# Sequence changes in a minibinder against a glycosyl transferase family 2 domain protein

The target was a glycosyl transferase family 2 domain protein from Pseudomonadota.

Target sequence: MRNNEKIFTEVYENNDLSWGDNESSSGPGSTLAATVHIRKGLEFICKNLAIESFCDVPCGDFNFMQEVDFGNTQYIGGDIVQSLIKKNQQQYGAANRMFMHLDMINDPCPTADLIFCKELFLHISNDNVKQVIANIKKSGAKYFMANSYFTPVIPVLGGNQVNIDVPGTNEDVPVGYEQGYLMGRIVNLFLPPFNLPDPVLLFGSVQQYLVMALWHVDDLPDFSES

Starting binder sequence: MERFLERLDGRFRIEAGSEARDASMEALREALREAYEESGDEDVSEEEFEEMLEEFFDDLEELLKEITWVPLFGGDLAR

Computed backbone of the complex, before any changes:
Amino acid sequence: MRNNEKIFTEVYENNDLSWGDNESSSGPGSTLAATVHIRKGLEFICKNLAIESFCDVPCGDFNFMQEVDFGNTQYIGGDIVQSLIKKNQQQYGAANRMFMHLDMINDPCPTADLIFCKELFLHISNDNVKQVIANIKKSGAKYFMANSYFTPVIPVLGGNQVNIDVPGTNEDVPVGYEQGYLMGRIVNLFLPPFNLPDPVLLFGSVQQYLVMALWHVDDLPDFSES
Amino acid sequence: MERFLERLDGRFRIEAGSEARDASMEALREALREAYEESGDEDVSEEEFEEMLEEFFDDLEELLKEITWVPLFGGDLAR
């Protein structure tokens, strides 16, 4: 079993992320109250960008995604935690909804119209963030969506607070934790070393401090040239 | 609607919660009309396109009710 799989498997088996809130084992950012904007955004995107297949990785316990109306869109949930995938498949599997064991760093990314990565990058090294994005570019996906830290007023800031060096932004994980760092860190995909371009869609919510961003995969930097 | 959005060079930006929002929405609407006219699309009539456009903006206005820009600070609740 890979080190990242062991680390995250223990998190779910011990329920280390819940903080006494029993709604979601994936943490307070995965509750229904915390995800209204994400759920509405996904419904808008899947309908209006004609998304036929959607890959949610990591899917976690599927808590808020079960409340998203995907219409005819095929859902694929991926996670490195094997026991979680088995539980999700048993509990939530359907004709248009499947779950699979997936290591986004080391495995080929599934082909889907939209790849969605919520709260993945804060747990892995900067090089492995780049590797995940490179794997997504090779997958044949059209769109990539992820959360990102931002300074207070994107895009009202228009270079306002986005360019301010918030201490700790994109500080890499400690040596030895490159594939699994449970403490997390501040990841801003628009700043060095990632420098992702302007997205197709960028939004946040009044009740949360994270933005959601959607890109055409073709616009993403090619990190695979190393 | 996707193929008309793609003619915008794959780029559109929605500044929800900003004082520039109404101007951004109108600019997007006009850009989509231009994309339709330039496409020469024979399968979608002008009337059908305007219906698609109205549905798109109805959906977008519903989304914007749930969205605002706030000062954000990464909320990693790791462990």

All structures were modeled, and every binding effect is a prediction rather than a measurement.

## F to S at position 56

The model indicated that serine at position 56 weakened the interface relative to the starting design, which remained the incumbent. F56, in the binder's third helix, had rested against target F44 and N48. The variant could not be placed reliably, perhaps because a small polar side chain cannot cover F44.

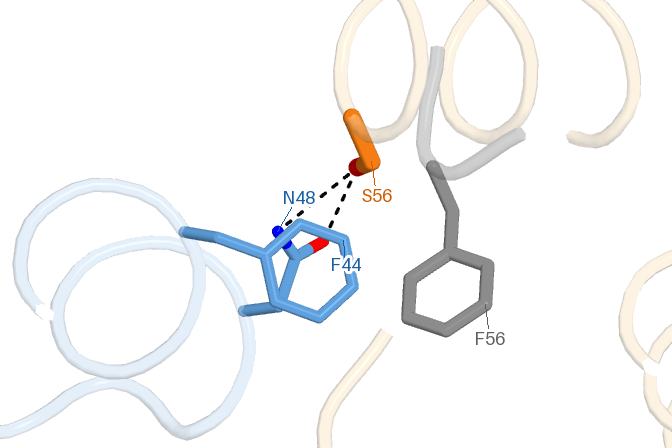
F to S at position 56 beside target F44 and N48, with the old side chain gray, the new one orange and target residues blue. The close-ups each come from a single predicted structure, whose polar contacts are dashed; the discussion ignores those that don't recur across predictions.

## L to A at position 5, E to D at position 66

Adding A5 and D66 to the binder was expected to make binding weaker. L5, in the first helix, had grazed target N48 and L49, while E66, in the third, had lain against target V36 and K40. No dependable pose emerged. Both changes shortened a side chain, and either could have cost packing.

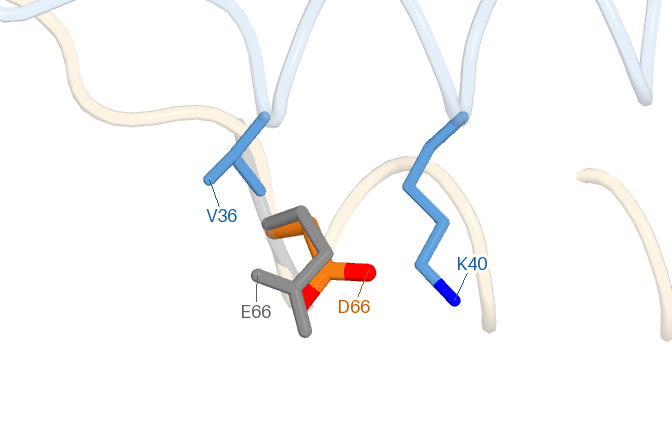
E to D at position 66, with target V36 and K40.

## E to V at position 15, F to Y at position 56

Benchmarked against the incumbent, the variant with V15 and Y56 ranked lower for predicted binding, and its placement was uncertain. E15, in the first strand, had made no consistent contact. The added hydroxyl at position 56 may have fitted poorly beside target F44 and N48, but an effect of the valine could not be excluded.

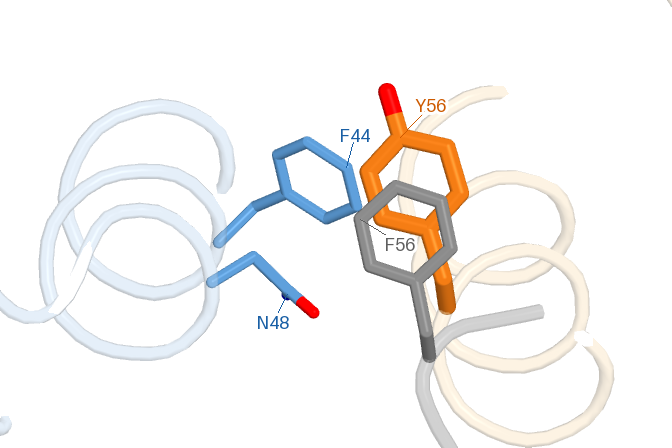
F to Y at position 56, with target F44 and N48.

## L to M at position 72

The M72 variant was predicted to bind about on par with the incumbent and was not kept. L72, in the second strand, had only brushed target F150, and methionine found no lasting partner, suggesting that little was at stake. The binder shifted, and its W69 stopped packing against target G204.

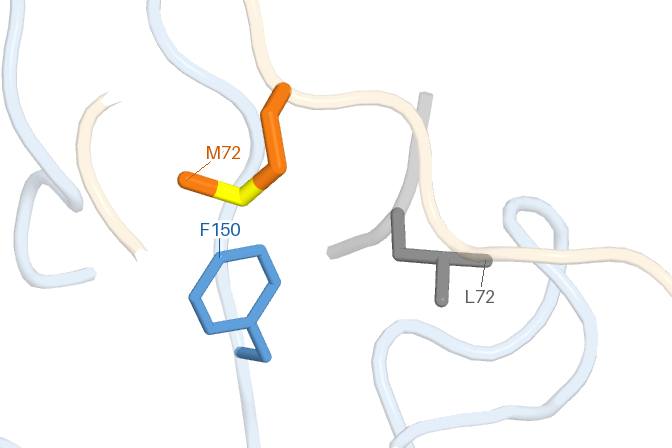
L to M at position 72 near target F150, with the old binder overlaid on the new pose.

## R to Y at position 13, L to W at position 72, F to I at position 73

With Y13, W72 and I73, modeled affinity seemed about the same, so the incumbent stayed. Position 13, in the first strand, lost its salt bridge to target D198. In a shifted pose, W72 grazed target L202, the previously unengaged loop position 73 met target V200, and binder W69 lost its packing against target G204. Gains and losses may have canceled.

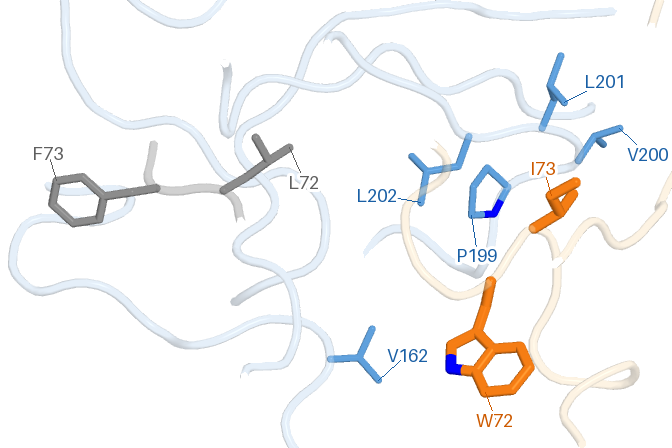
L to W at position 72 and F to I at position 73 near target V200 and L202, with the old binder overlaid on the new pose.

## L to A at position 63, E to W at position 66, F to V at position 73

According to the model, A63, W66 and V73 together left interface strength roughly intact, and they were not retained. In the third helix, A63 still reached target F44 but no longer K40, while W66 preserved the contacts with target V36 and K40. V73 was unengaged. The pose moved, bringing binder F12 and W69 onto target L201 and binder V70 onto target L202, which possibly offset the lost packing, including that of W69 against target G204.

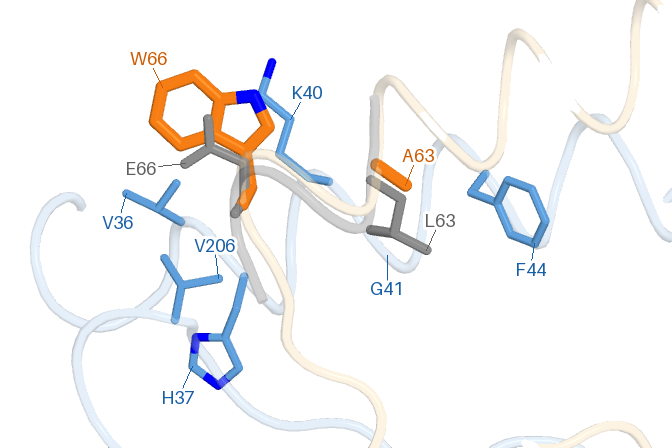
E to W at position 66 and L to A at position 63, with target V36, K40 and F44.

## I to T at position 14, L to E at position 72, R to K at position 79

Introducing T14, E72 and K79 was predicted to weaken binding and gave no trustworthy pose. Binder I14 had lain against target L201, L72 had skimmed target F150, and the terminal R79 had lacked a stable partner. Polarity or charge beside those nonpolar residues was a plausible cause, though no change was isolated.

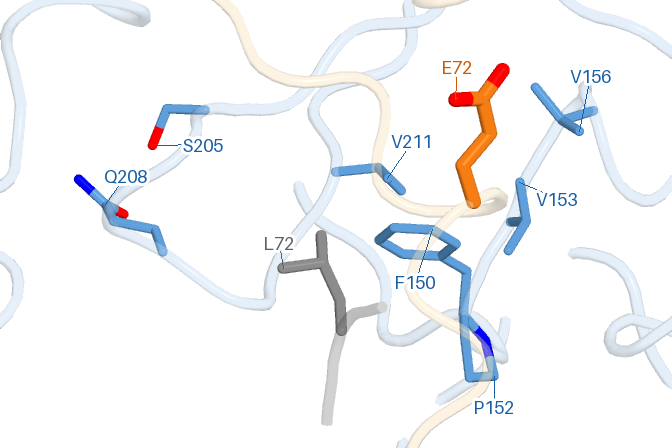
L to E at position 72 near target F150 and V156, with the variant overlaid on the earlier pose.

## E to K at position 2, L to Q at position 63

Compared with the incumbent, the variant with K2 and Q63 ranked lower for computed binding and lacked a well-defined pose. E2, in the first helix, had touched target L49 and formed a salt bridge with target K142, which a lysine would tend to repel. Glutamine may also have been a poor substitute for leucine against target K40 and F44.

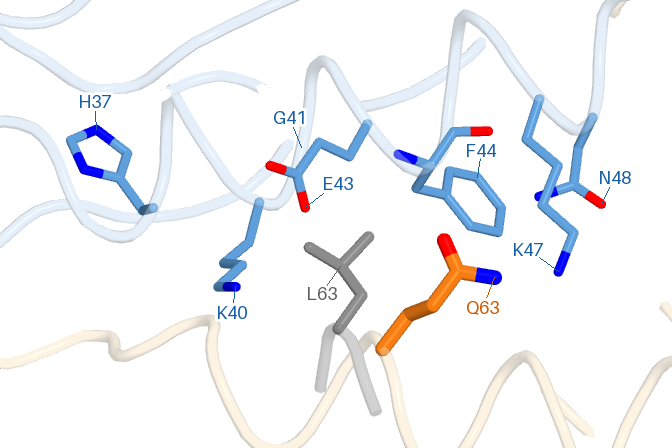
L to Q at position 63, with target K40 and F44.

## R to Y at position 13, G to W at position 74

The variant with Y13 and W74 was expected to bind more strongly and became the incumbent. Where the loop glycine had made no regular contact, W74 settled against target F44 and L201 in a shifted pose. Y13 exchanged the salt bridge to target D198 for contact with target L157, and binder R11 took over the bridge. Burial of the large indole was a plausible explanation, since Y13 had appeared earlier without a net gain, but neither change was tested alone.

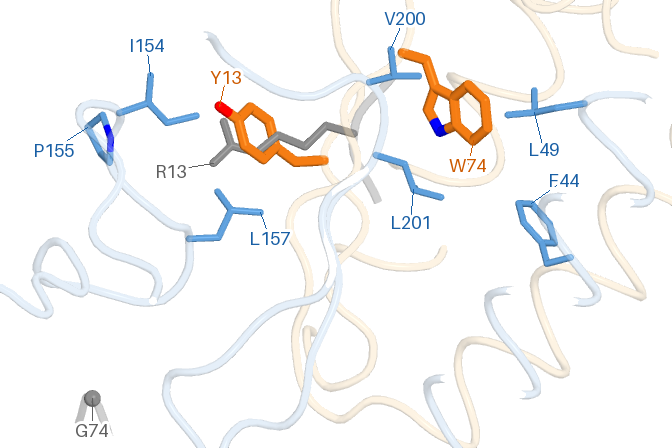
G to W at position 74 and R to Y at position 13 near target F44, L157 and L201, with the old binder overlaid on the new pose.

## L to F at position 72

The F72 variant's predicted affinity appeared about equal to the incumbent's, and leucine was kept. Both side chains lay against target L201, so the ring apparently added little. New contacts elsewhere, including a backbone hydrogen bond from binder P71 to target L202, brought no clear benefit.

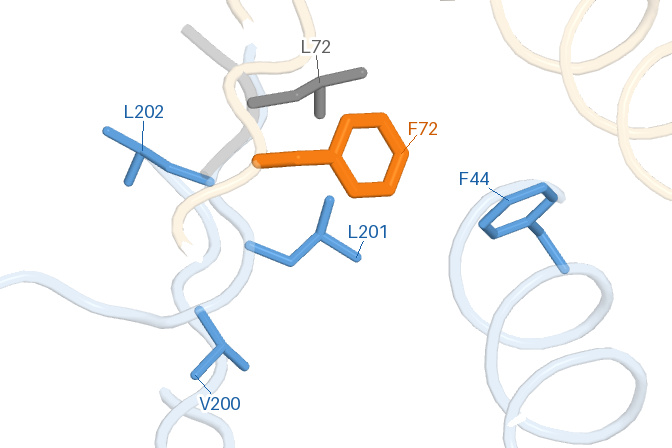
L to F at position 72, with target L201 and L202.

## E to I at position 15, W to M at position 69

The model indicated that I15 and M69 together weakened the interface greatly, leaving no credible pose. In the incumbent, E15 touched target L157, and W69, in the second strand, covered target F150 and V156. A flexible methionine probably could not replace that broad aromatic surface, although the isoleucine may have contributed.

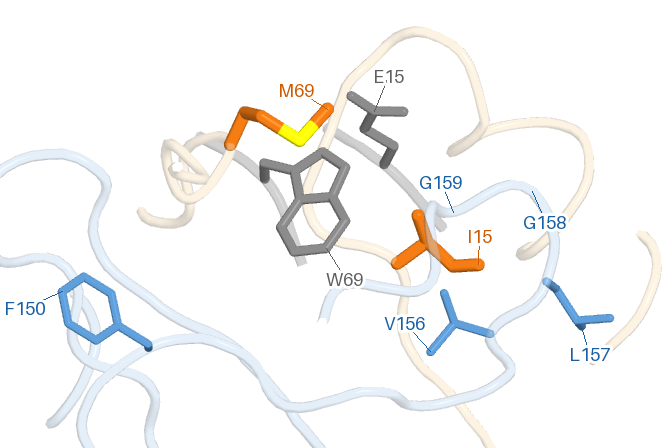
W to M at position 69 and E to I at position 15, with target F150, V156 and L157.

## L to Y at position 60

Placing tyrosine at position 60 was expected to make binding weaker. This third-helix position contacted target F44 before and after, and binder E6 gained a hydrogen bond to target Y143. The contacts did not explain the decline.

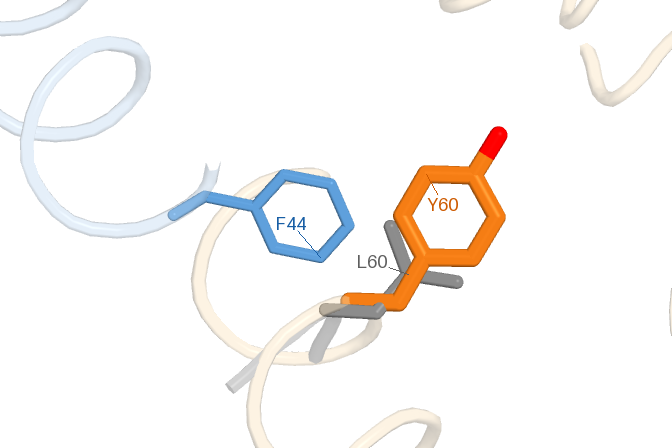
L to Y at position 60, with target F44.

## Y to R at position 13, V to K at position 70

Set against the incumbent, the variant with R13 and K70 ranked far lower for predicted binding and could not be positioned with confidence. Y13 had contacted target L157, and V70, in the second strand, had rested on target F203. Because the starting design had accommodated R13, a charge beside F203 was the likelier problem, though this was not isolated.

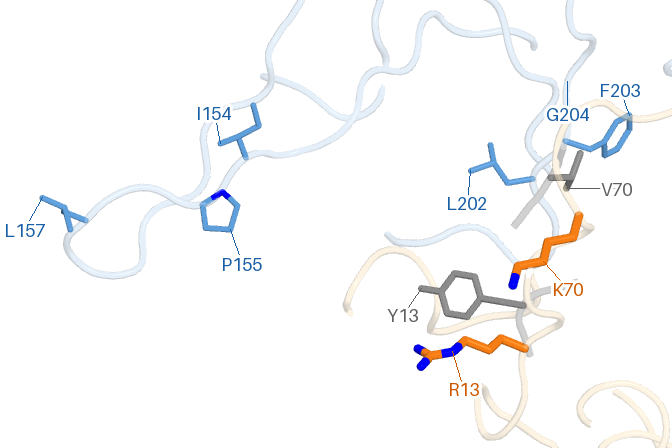
V to K at position 70 and Y to R at position 13, with target L157 and F203.

## I to F at position 67

The F67 variant was predicted to bind about as well as the incumbent and was not adopted. Loop residue I67 had contacted target F203, and the larger ring also reached target H37 and G204. Further contacts formed elsewhere, including binder L63 with target F203, so a more extensive interface did not ensure a better prediction.

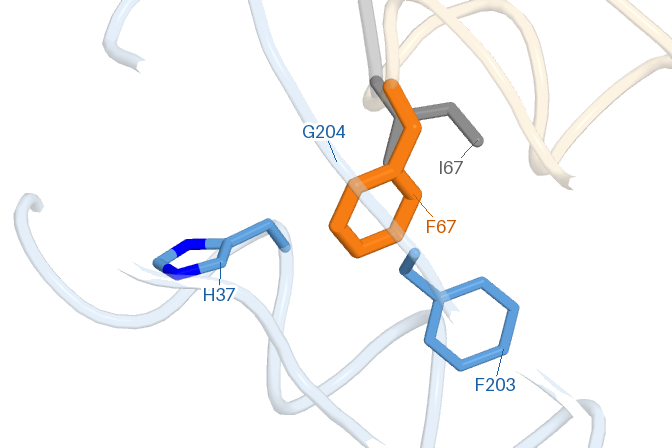
I to F at position 67, with target H37, F203 and G204.

## L to I at position 63, F to V at position 73

With I63 and V73, computed affinity seemed lower than the incumbent's. I63 retained target K40 and F44, whereas V73 lost the contact F73 had made with target P199. The pose shifted, and binder I67 reached target H37. V73 had been tolerated in an earlier combination, when that position had no contact to lose. Either this loss or a beta-branched residue in the helix could have been responsible.

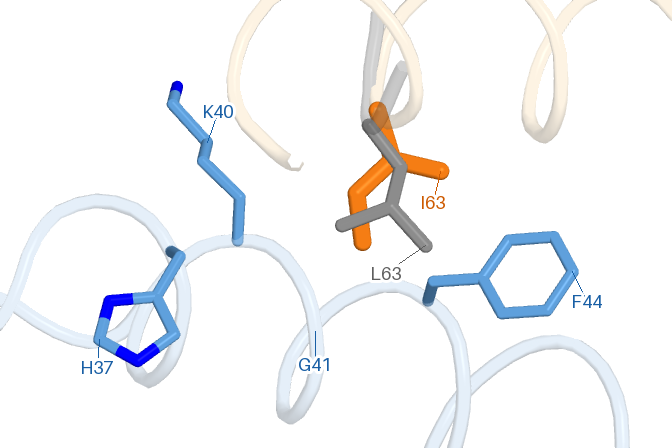
L to I at position 63, with target K40 and F44.

## P to S at position 71

In the model, serine at position 71 strengthened the interface greatly, and this variant became the incumbent. P71, in the second strand, had leaned against target L202, whereas S71 formed a backbone hydrogen bond with it. Proline lacks an amide hydrogen and restricts the backbone, so its removal probably improved pairing with the target strand. Binder W69 also gained packing against target L202, as did binder E2 against target K142 and Y143.

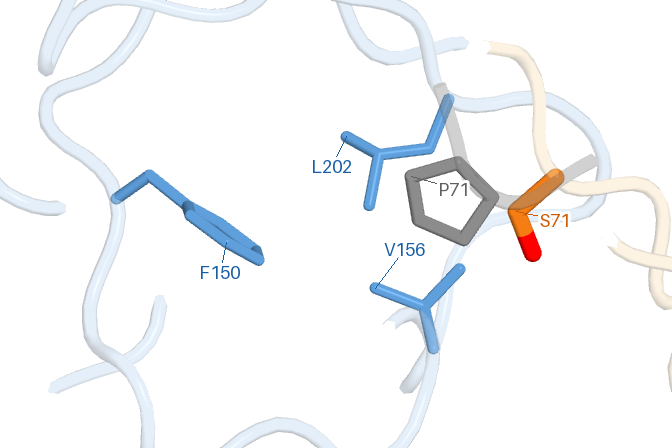
P to S at position 71, with target F150, V156 and L202.

## Y to S at position 13, E to Y at position 66, F to L at position 73

Adding S13, Y66 and L73 was expected to make binding tighter, and all were kept. Y13 had by then rested on target V156, while S13 only grazed target L157. Y66 maintained contact with target V36 and K40, and L73 preserved both packing against target D198 and a backbone hydrogen bond to target V200. Binder W74 picked up target L201 and L214, while binder E2 lost packing against target K142. Better seating of W74 may have helped, but no single change could be credited.

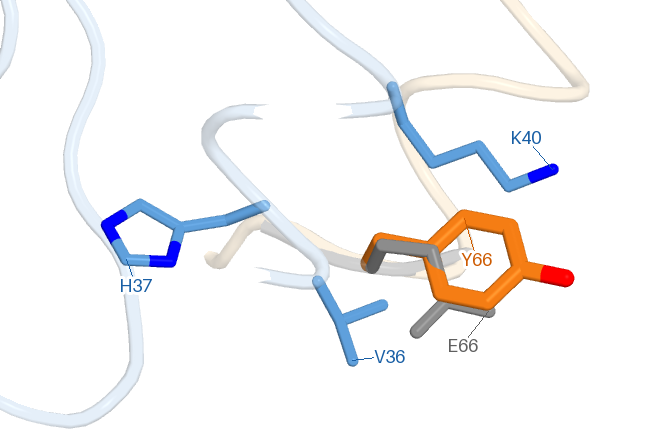
E to Y at position 66, with target V36, H37 and K40.

## The final design and what the predictions favored

This last variant was the best overall, with a confidently modeled interface and far better predicted binding than the start. It carried S13, Y66, S71, L73 and W74.

Final binder sequence: MERFLERLDGRFSIEAGSEARDASMEALREALREAYEESGDEDVSEEEFEEMLEEFFDDLEELLKYITWVSLLWGDLAR

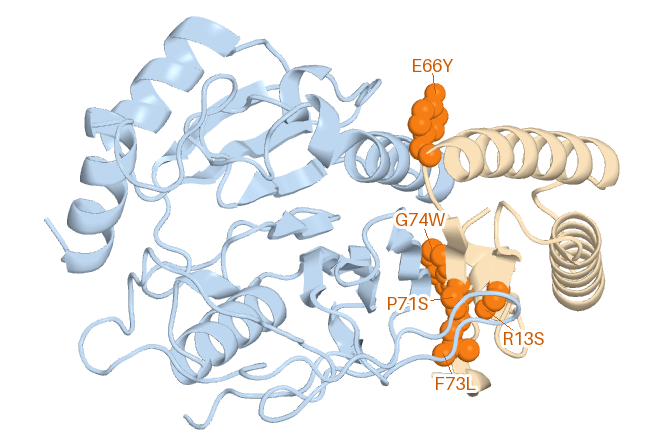
The final complex, with the target pale blue, the binder pale orange and side chains that differ from the start as orange spheres.

The predictions favored a binder strand and adjoining loop that paired with the target backbone, through binder T68 and W69 to G204, S71 to L202, and L73 to V200. Replacing proline with serine at position 71 was the only change to give a gain on its own. The preferred side chains here were largely nonpolar: tryptophan at 69 against target F150 and F203, valine at 70 against target L201 and F203, and tryptophan at 74 among target L49, Y143, V200, L201 and L214.

On the binder's third helix, the favored design surrounded target F44 with nonpolar F56, L60 and L63. Salt bridges joined binder E2, R11, D59 and R79 to target K142, D198, K47 and D219, respectively. Binder position 66 accepted glutamate or a large aromatic residue, and positions 67 and 72 tolerated other bulky nonpolar residues without benefit.

The predictions disfavored serine at binder position 56 and tyrosine at 60. Less directly, because the changes came in combinations, they argued against replacing W69, reversing the charge at position 2, or placing polar or charged side chains at positions 14, 63, 70 and 72.